Designing a nanobody against a Buchnera BolA/IbaG protein

The target is the BolA/IbaG family iron-sulfur metabolism protein of Buchnera aphidicola.

Target sequence: MIIESIKNLLKNSLSLKKVKVKGDNYYIEIIAIDDIFQNKSEVEKQKMIYSKLMDYISNKTIHSVSIKTYSLKEWENNKKLLLKNQ

Starting nanobody, numbered sequentially rather than by an antibody scheme: EVQLQASGGGLVQPGGSLRLSCAASGISVDFFDMSWYRQAPGKQREVVATIMVFGDTVYQDSVEGRFTISRDMAKNTVYLQMNSLKPEDTAVYFCNALSTFRGRRNYWGQGTQVTVSS

In silico complex, binder last:
């Protein structure tokens, strides 16, 4: 399955602590958590993921990708915001 | 289309237990932040518990230790186990799904009434 292949590629090539991949051959959504994203701009974080998917994109195996990345600290802050925004 | 079907409410005595269910269709519950909210008469709706996409759980202080949020991916359902119920837990309970993408869309289910009274 392409979804599982992408997940394994990202986990293996970037050693990500947590990754989820959803979608189909046309549109892929990725959520990833790791400290390699700490102190990086959104553009830099996008490029880190996107660069690993270039073969899939260039050979038209997938059409587009939406990527959401968090450092561990950002993920912990996200949990706190859920409570505060009650 | 996205549907969230909440059920399991009822009348229970103080100290009792209830288990709420939120059956989802049109989304996968493990790819959304799934929450239970409640609204008591004359009060604002408040978040009670959330299970985040990677499984982290977050609870309002007043329910922590008494309520447990969980999910069953095979049934695409989120649960709220409510133990040691108090009269102050009386409210309409709503299931909510929050997307992590695409403008942070919220999906809401219909409420289920929980009444804690002797």
């Amino acid at each position: 399955m392409i979804i599982e292949s992408i997940k394994n590629l990202l986990k293996n090539s970037l050693s990500l602590k947590k990754v989820k991949v959803k979608g189909d051959n046309y549109y892929i959504e990725i959520i990833a958590i790791d400290d390699i994203f700490q102190n990086k701009s959104e553009v830099e974080k996008q490029k880190m993921i996107y660069s690993k998917l270039m073969d899939y994109i260039s050979n038209k195996t997938i059409h587009s990708v939406s990527i959401k990345t968090y450092s561990l600290k950002e993920w912990e802050n996200n949990k706190k915001l859920l409570l505060k925004n009650q | 289309e996205v549907q969230l079907q909440a059920s399991g409410g009822g009348l229970v005595q103080p100290g009792g237990s209830l288990r709420l269910s939120c059956a989802a269709s049109g989304i996968s519950v493990d790819f959304f932040d799934m929450s239970w909210y409640r609204q008591a008469p004359g009060k604002q709706r408040e978040v009670v518990a959330t299970i985040m996409v990677f499984g982290d759980t977050v609870y309002q202080d007043s329910v922590e230790g008494r309520f447990t949020i969980s999910r069953d991916m095979a049934k695409n359902t989120v649960y709220l186990q409510m133990n040691s119920l108090k009269p102050e837990d009386t409210a309409v309970y709503f299931c909510n799904a929050l997307s992590t993408f695409r403008g942070r869309r919220n999906y809401w289910g219909q409420g289920t009434q929980v009444t804690v009274s002797s």

All structures and outcomes here are computed predictions, and no binding has been measured.

1. Q: Phe54, in the binder's CDR2, lies against the target's Lys18, Val19, Lys20, Ile31, Ile33 and Trp75. What does Phe54→Tyr do? A: It is predicted to diminish binding sharply, so the starting design remains the reference, the best design so far. The variant has no reliable placement on the target. The likely reason is that the ring sits among nonpolar groups, where an added hydroxyl may find neither room nor a hydrogen-bond partner.

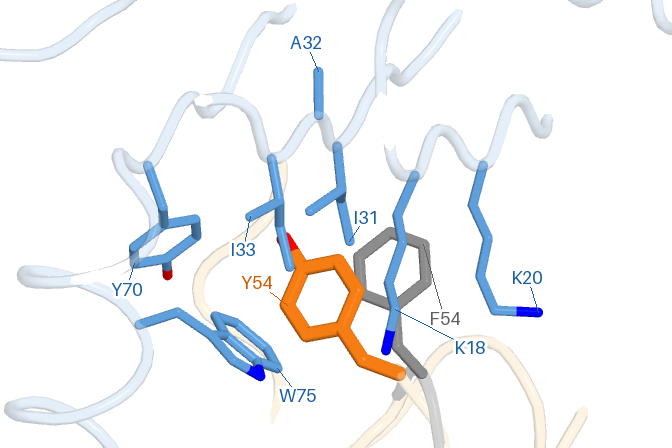
Phe54→Tyr overlaid on the reference pose, with the old side chain gray, the new one orange, and target residues including Lys18, Ile31, Ile33 and Trp75 blue. Here and below, any dashes link polar atoms that lie close in one sampled model; the text counts only contacts that most of the models share.

2. Q: In CDR1, Phe31 touches the target's Lys20, Val21, Lys22 and Ile31. How does Phe31→Glu fare beside those lysines? A: The substitution is predicted to diminish binding and is dropped. The variant's position is too uncertain to assign contacts. In this design, any attraction to the lysines apparently fails to repay the loss of the ring's packing.

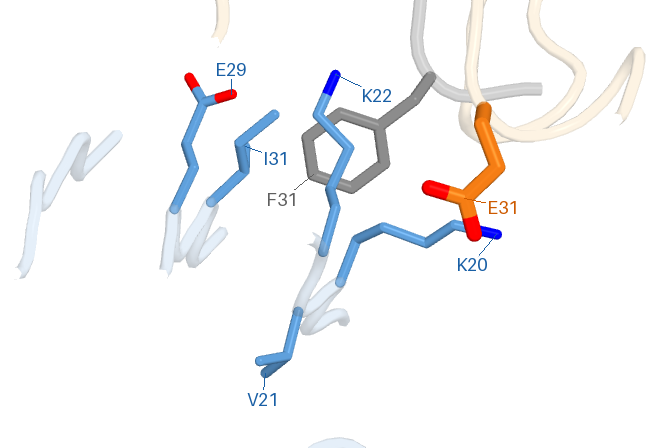
Phe31→Glu beside target Lys20, Val21, Lys22, Glu29 and Ile31.

3. Q: While Phe31 covers that patch, Phe101 in CDR3 meets the target's Glu29, Ile31, Ser66, Ile67 and Lys68. What follows from Phe31→Asn with Phe101→Trp? A: Together they are predicted to diminish binding, and the reference stands. No dependable complex emerges. Asparagine offers less packing surface and tryptophan needs more room, so either could be responsible.

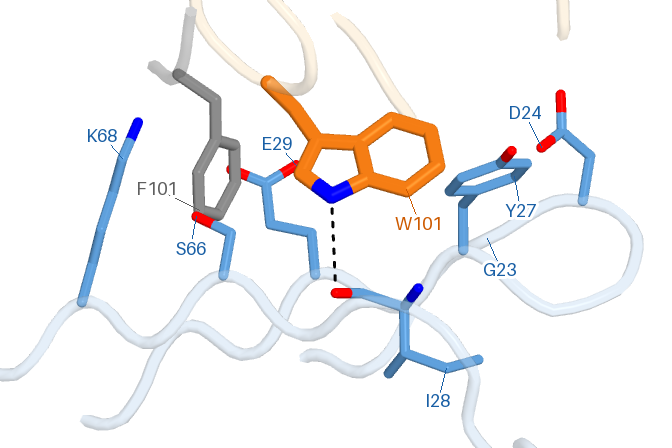
Phe101→Trp with target residues including Tyr27, Glu29, Ser66 and Lys68.

4. Q: The binder's Ser28 has no consistent partner, and its Val53 rests on target Ile31. What happens with Ser28→Thr and Val53→Ser? A: Predicted binding diminishes, and neither substitution is kept. The binding geometry is unresolved. Putting a small polar group against an isoleucine plausibly costs hydrophobic contact, although this variant cannot separate the two changes.

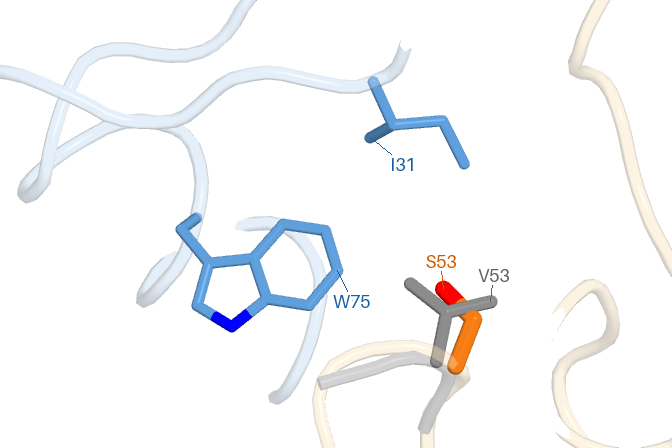
Val53→Ser overlaid on the reference pose, beside target Ile31 and Trp75.

5. Q: The binder's Phe32 grazes target Lys22, while its Phe54 occupies the patch around target Ile31, Ile33 and Trp75. What if both become aliphatic, through Phe32→Leu and Phe54→Leu? A: This variant is predicted to diminish binding greatly and is set aside. It cannot be placed with confidence. Leucine is hydrophobic too, which suggests that ring size or flatness matters at one or both positions.

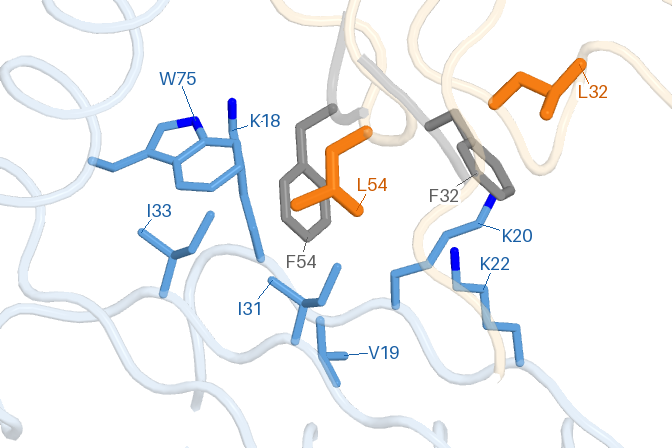
Phe54→Leu and Phe32→Leu with target residues including Lys20, Lys22, Ile31, Ile33 and Trp75.

6. Q: The binder's Val53 touches target Ile31, and its Arg102 lies on target Tyr27 and forms a salt bridge with Glu29. What do Val53→Ile and Arg102→Phe bring? A: They are predicted to boost binding, and this variant becomes the reference. Ile53 keeps target Ile31, reaches Trp75 and makes a backbone hydrogen bond to Lys20. Phe102 spreads over target Glu29, Ile31, Ser66, Ile67 and Lys68. The binder's Arg105 takes over the salt bridge, and its Phe101 gains target Tyr70 and Trp75. Meanwhile, binder Met52 and Asp56 lose their links to Trp75, and Met52 also leaves target Asn78. Broader nonpolar packing with the charge pairing preserved may explain the gain, but neither substitution can be credited alone.

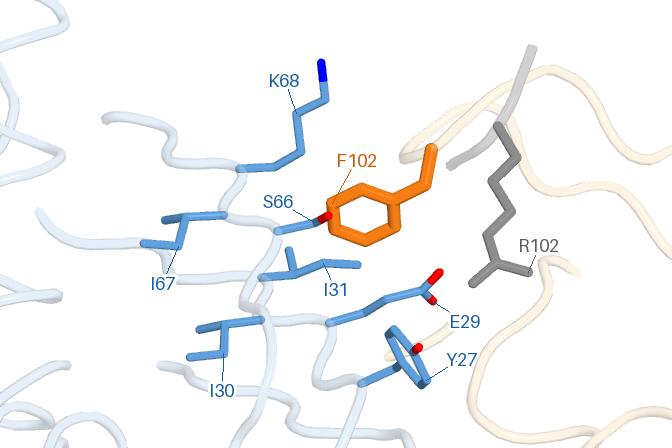
Arg102→Phe among target residues including Tyr27, Glu29, Ile31, Ser66 and Lys68.

7. Q: In this reference, the binder's Ser28 just brushes target Lys22. What does Ser28→Thr do alone? A: Predicted binding is essentially unchanged, so serine stays. Threonine makes the same glancing contact, and its extra methyl group seems to have little to do. This points toward Val53→Ser as the costly part of variant 4, though the background differs.

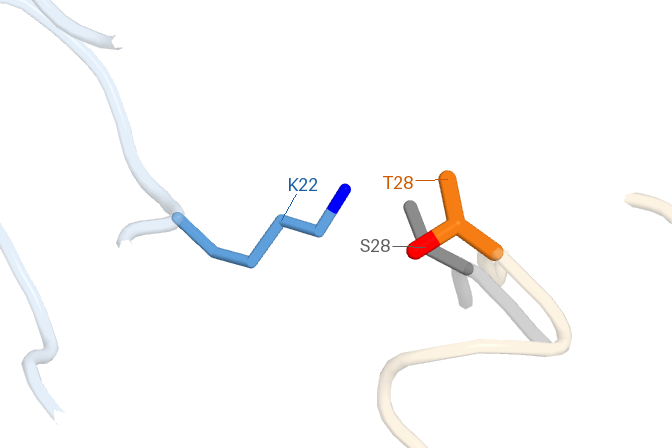
Ser28→Thr near target Lys22.

8. Q: In CDR3, Phe101 now contacts target Ile31, Tyr70 and Trp75, and Arg105 pairs with target Glu29. How do Phe101→Gly and Arg105→Pro fare? A: The pair is predicted to diminish binding severely and is discarded. No trustworthy arrangement is found. A ring and a charge disappear together, and both glycine and proline can reshape a loop, so lost contacts and an altered backbone are each plausible causes.

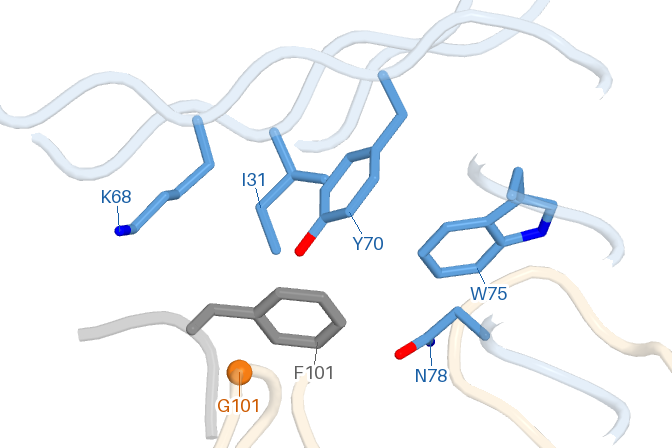
Phe101→Gly overlaid on the reference pose, with target Ile31, Lys68, Tyr70, Trp75 and Asn78.

9. Q: Met52 in CDR2 leans on Lys79 and Leu82 in a target helix. What is the effect of Met52→Val? A: It is predicted to diminish binding, and methionine is retained. The binder shifts, with Val52 touching target Trp75 and Lys79 but missing Leu82. Binder Asp56 gains bonds to target Lys18 and Trp75, while Ile53 loses target Trp75 and Phe101 loses target Tyr70. A long, flexible side chain probably follows this helix better than a short, branched one.

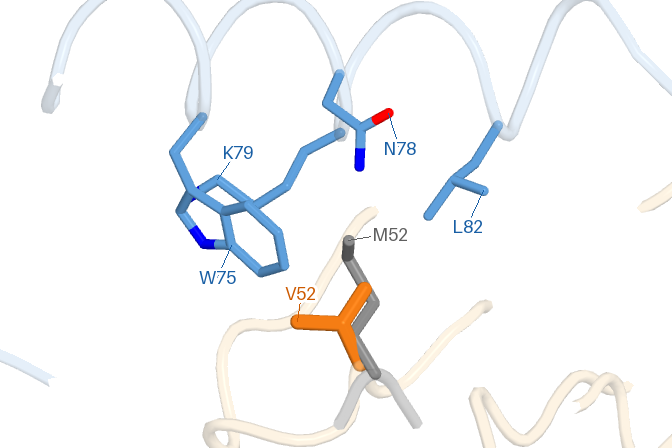
Met52→Val beside target Trp75, Asn78, Lys79 and Leu82.

10. Q: The binder's Phe31 now meets target Lys20, Lys22, Glu29 and Ile31, and its Met52 meets target Lys79 and Leu82. What comes of introducing charges with Phe31→Lys and Met52→Asp? A: Binding is predicted to diminish steeply, leaving the reference in place. The variant lacks a well-defined pose. Lys31 may be repelled by the target's lysines, and Asp52 may be costly to bury near a leucine, but their shares are unknown.

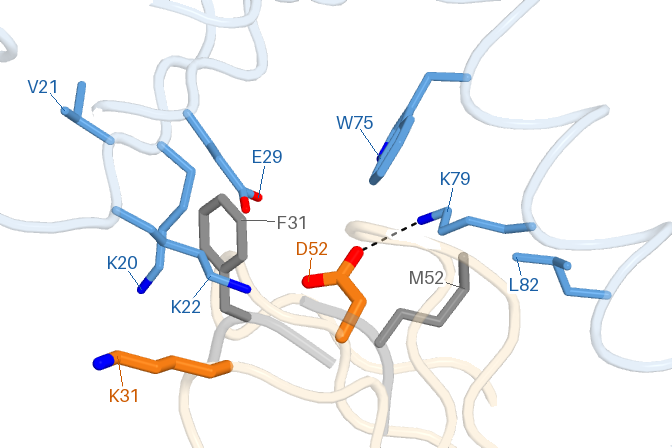
Phe31→Lys and Met52→Asp with target residues including Lys20, Lys22, Lys79 and Leu82.

11. Q: Asp56 in CDR2 lies against target Lys79 in a salt bridge, and binder Phe31 still covers the patch around target Lys20 and Lys22. What about Phe31→Ile with Asp56→Ser? A: This combination is predicted to diminish binding greatly and is not carried forward. Its contacts cannot be read reliably. Removing an acid from a lysine-rich interface is a likely cost, though exchanging the ring for a branched chain may also contribute.

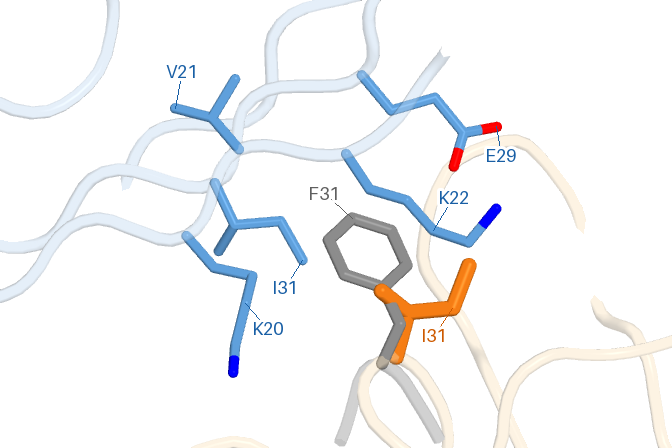
Phe31→Ile beside target Lys20, Val21, Lys22, Glu29 and Ile31.

12. Q: The binder's Phe54 contacts the target's strand residues Lys18, Val19, Lys20, Ile31 and Ile33, as well as helical Trp75. What does Phe54→Gly do? A: It is predicted to diminish binding drastically, so phenylalanine stays. No convincing placement remains, presumably because glycine leaves the patch unfilled. Taken with the tyrosine variant and, less directly, the leucine one, this suggests a site closely fitted to a plain phenyl ring.

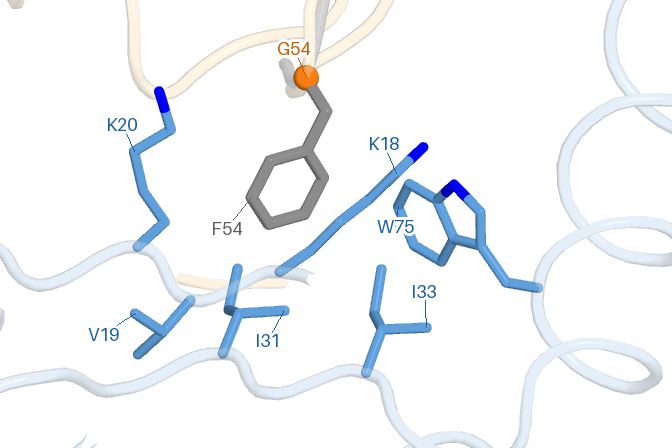
Phe54→Gly overlaid on the reference pose, with target Lys18, Val19, Lys20, Ile31, Ile33 and Trp75.

13. Q: Binder Phe31 rests against target Lys20, Lys22, Glu29 and Ile31. How does a neutral amide, Phe31→Gln, compare? A: Glutamine is predicted to diminish binding and is not adopted. Gln31 touches only target Lys22, to which it also makes a backbone hydrogen bond. Elsewhere, binder Met52 and Asp56 regain target Trp75, while Ile53 loses it and Phe101 loses target Tyr70. The new interactions seem not to make up for the lost packing.

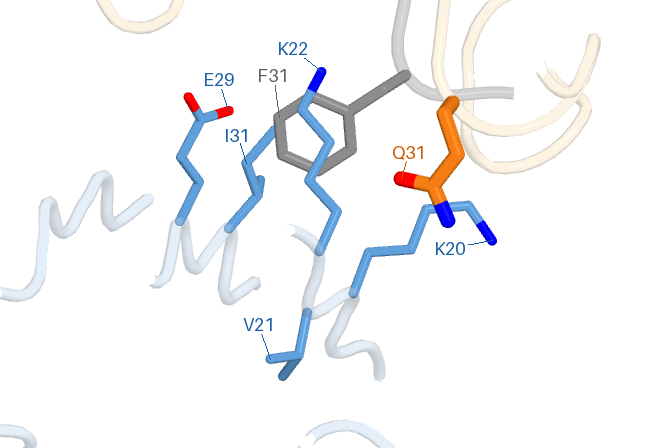
Phe31→Gln beside target Lys20, Val21, Lys22, Glu29 and Ile31.

14. Q: The binder's Tyr59 makes no lasting contact, whereas its Phe102 covers target Glu29, Ile31 and Ser66 through Lys68. What results from Tyr59→Val and Phe102→Gln? A: Predicted binding stays about level, and the reference is unchanged. Val59 skims target Leu83, and Gln102 makes a backbone hydrogen bond to target Glu29. Binder Met52, Asp56 and Val58 gain contacts as Phe101 loses some. These changes may offset one another, and a ring at binder position 102 appears dispensable here.

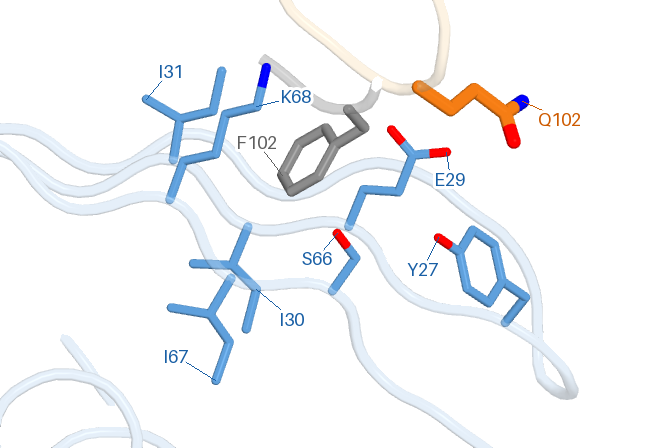
Phe102→Gln among target residues including Tyr27, Glu29, Ile31, Ser66 and Lys68.

15. Q: Thr50 in CDR2 has no regular contact with the target. What does Thr50→Ile change? A: It is predicted to boost binding and enters the reference. Ile50 reaches target Leu82, Leu83 and Gln86. Binder Val47 gains target Leu83, Met52 regains target Trp75, and Asp56 pairs with target Lys18, although Phe101 leaves target Tyr70 and Trp75. The larger, nonpolar side chain probably fills a gap against the helix's leucines, extending the interface.

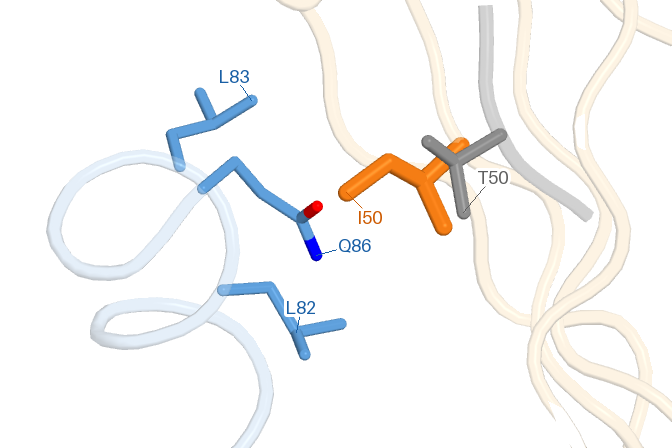
Thr50→Ile beside target Leu82, Leu83 and Gln86.

16. Q: Binder Phe31 now touches target Lys20 and Lys22, and Ser99 in CDR3 has no stable partner on the target. How do Phe31→Glu and Ser99→Gly fare? A: The pair is predicted to boost binding, and both join the reference. Glu31 lies against target Lys22, with which binder Asp30 gains a salt bridge, while Gly99 makes no persistent contact. The same glutamate was unfavorable in variant 2. Perhaps the ring now has less packing to give up, or glycine lets CDR3 settle differently, but neither explanation is tested alone.

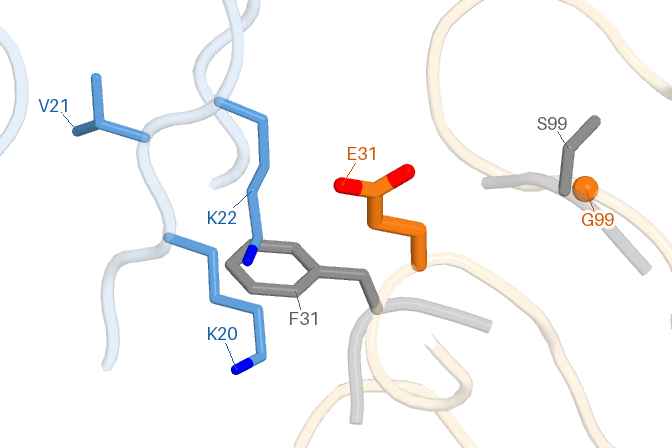
Phe31→Glu and Ser99→Gly with target Lys20, Val21 and Lys22.

17. Q: The binder's Ile53 sits on target Lys20 and Ile31. Its Phe102 now lies along target Lys22, Gly23 and Glu29, with a backbone hydrogen bond to Glu29. What follows from Ile53→Ser and Phe102→Gly? A: They are predicted to diminish binding sharply, and both are rejected. The modelled complex becomes unreliable. Two loops lose nonpolar bulk at once, and glycine may loosen CDR3, so the cost could arise at either position.

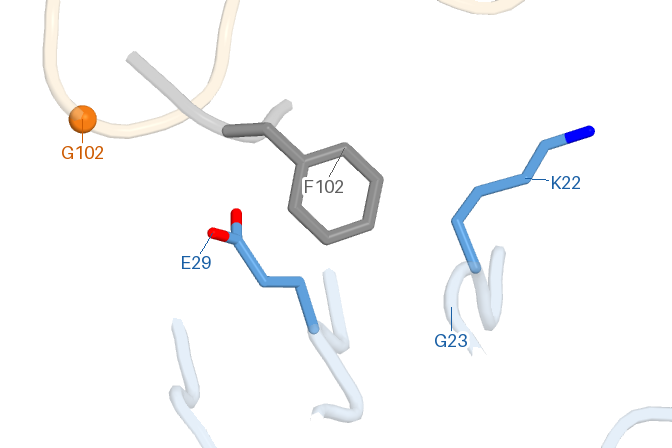
Phe102→Gly overlaid on the reference pose, with target Lys22, Gly23 and Glu29.

18. Q: Tyr59 in CDR2 makes only marginal contact with target Leu83. What does Tyr59→Lys do? A: This substitution is predicted to boost binding, and the variant becomes the reference. Lys59 is just as marginal against Leu83, so the contacts do not explain the gain.

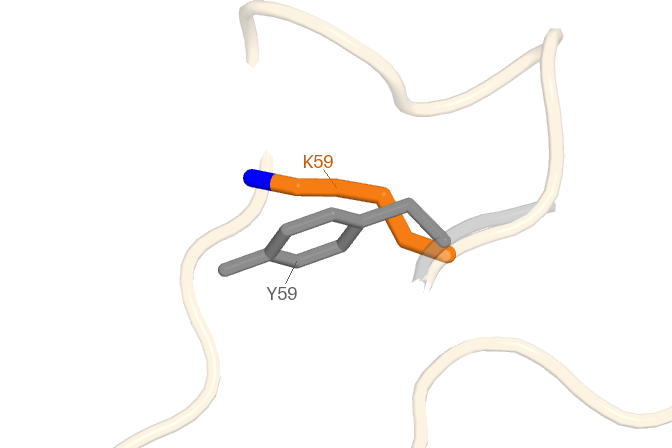
Tyr59→Lys, with no target residue close enough to be drawn.

The best design overall is variant 18, which carries Phe31→Glu, Thr50→Ile, Val53→Ile, Tyr59→Lys, Ser99→Gly and Arg102→Phe. Together these are predicted to boost binding greatly over the start, and the interface is modelled with confidence.

Final sequence: EVQLQASGGGLVQPGGSLRLSCAASGISVDEFDMSWYRQAPGKQREVVAIIMIFGDTVKQDSVEGRFTISRDMAKNTVYLQMNSLKPEDTAVYFCNALGTFFGRRNYWGQGTQVTVSS

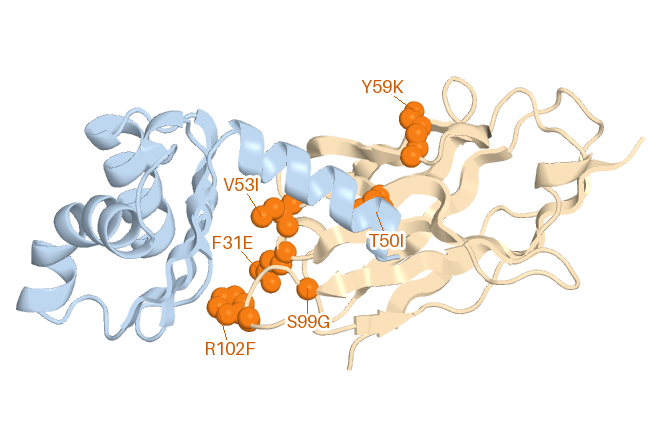
The whole final complex, with the target pale blue, the binder pale orange and the side chains that differ from the start as orange spheres.

What does this target want from a binder? The predictions favor a hydrophobic core built on CDR2. Phe54 fits the patch around target Ile31, Ile33 and Trp75, with the branched, nonpolar Ile53 beside it. The binder's long Met52, together with Ile50, Val47 and Val58, follows the target's helix from Trp75 to Leu83, and framework Tyr37 hydrogen-bonds to target Gln86. In CDR3, Phe101 and Phe102 cover the strands around target Lys22 and Glu29, although glutamine at 102 is tolerated in one paired variant.

Around that core, the predictions favor acids facing the target's lysines: binder Asp56 pairs with Lys18 and Lys79, Asp30 with Lys20 and Lys22, and Glu31 with Lys22. Binder position 31 depends on context, since glutamate is favored only in the later background and alongside Gly99. Lysine at binder position 59 is favored for no evident reason.

The predictions argue against replacing Phe54 or shortening Met52. With less certainty, because the substitutions come in pairs, they also disfavor serine at binder position 53, lysine at 31, removal of the acid at 56, glycine at 101 or 102, and proline at 105.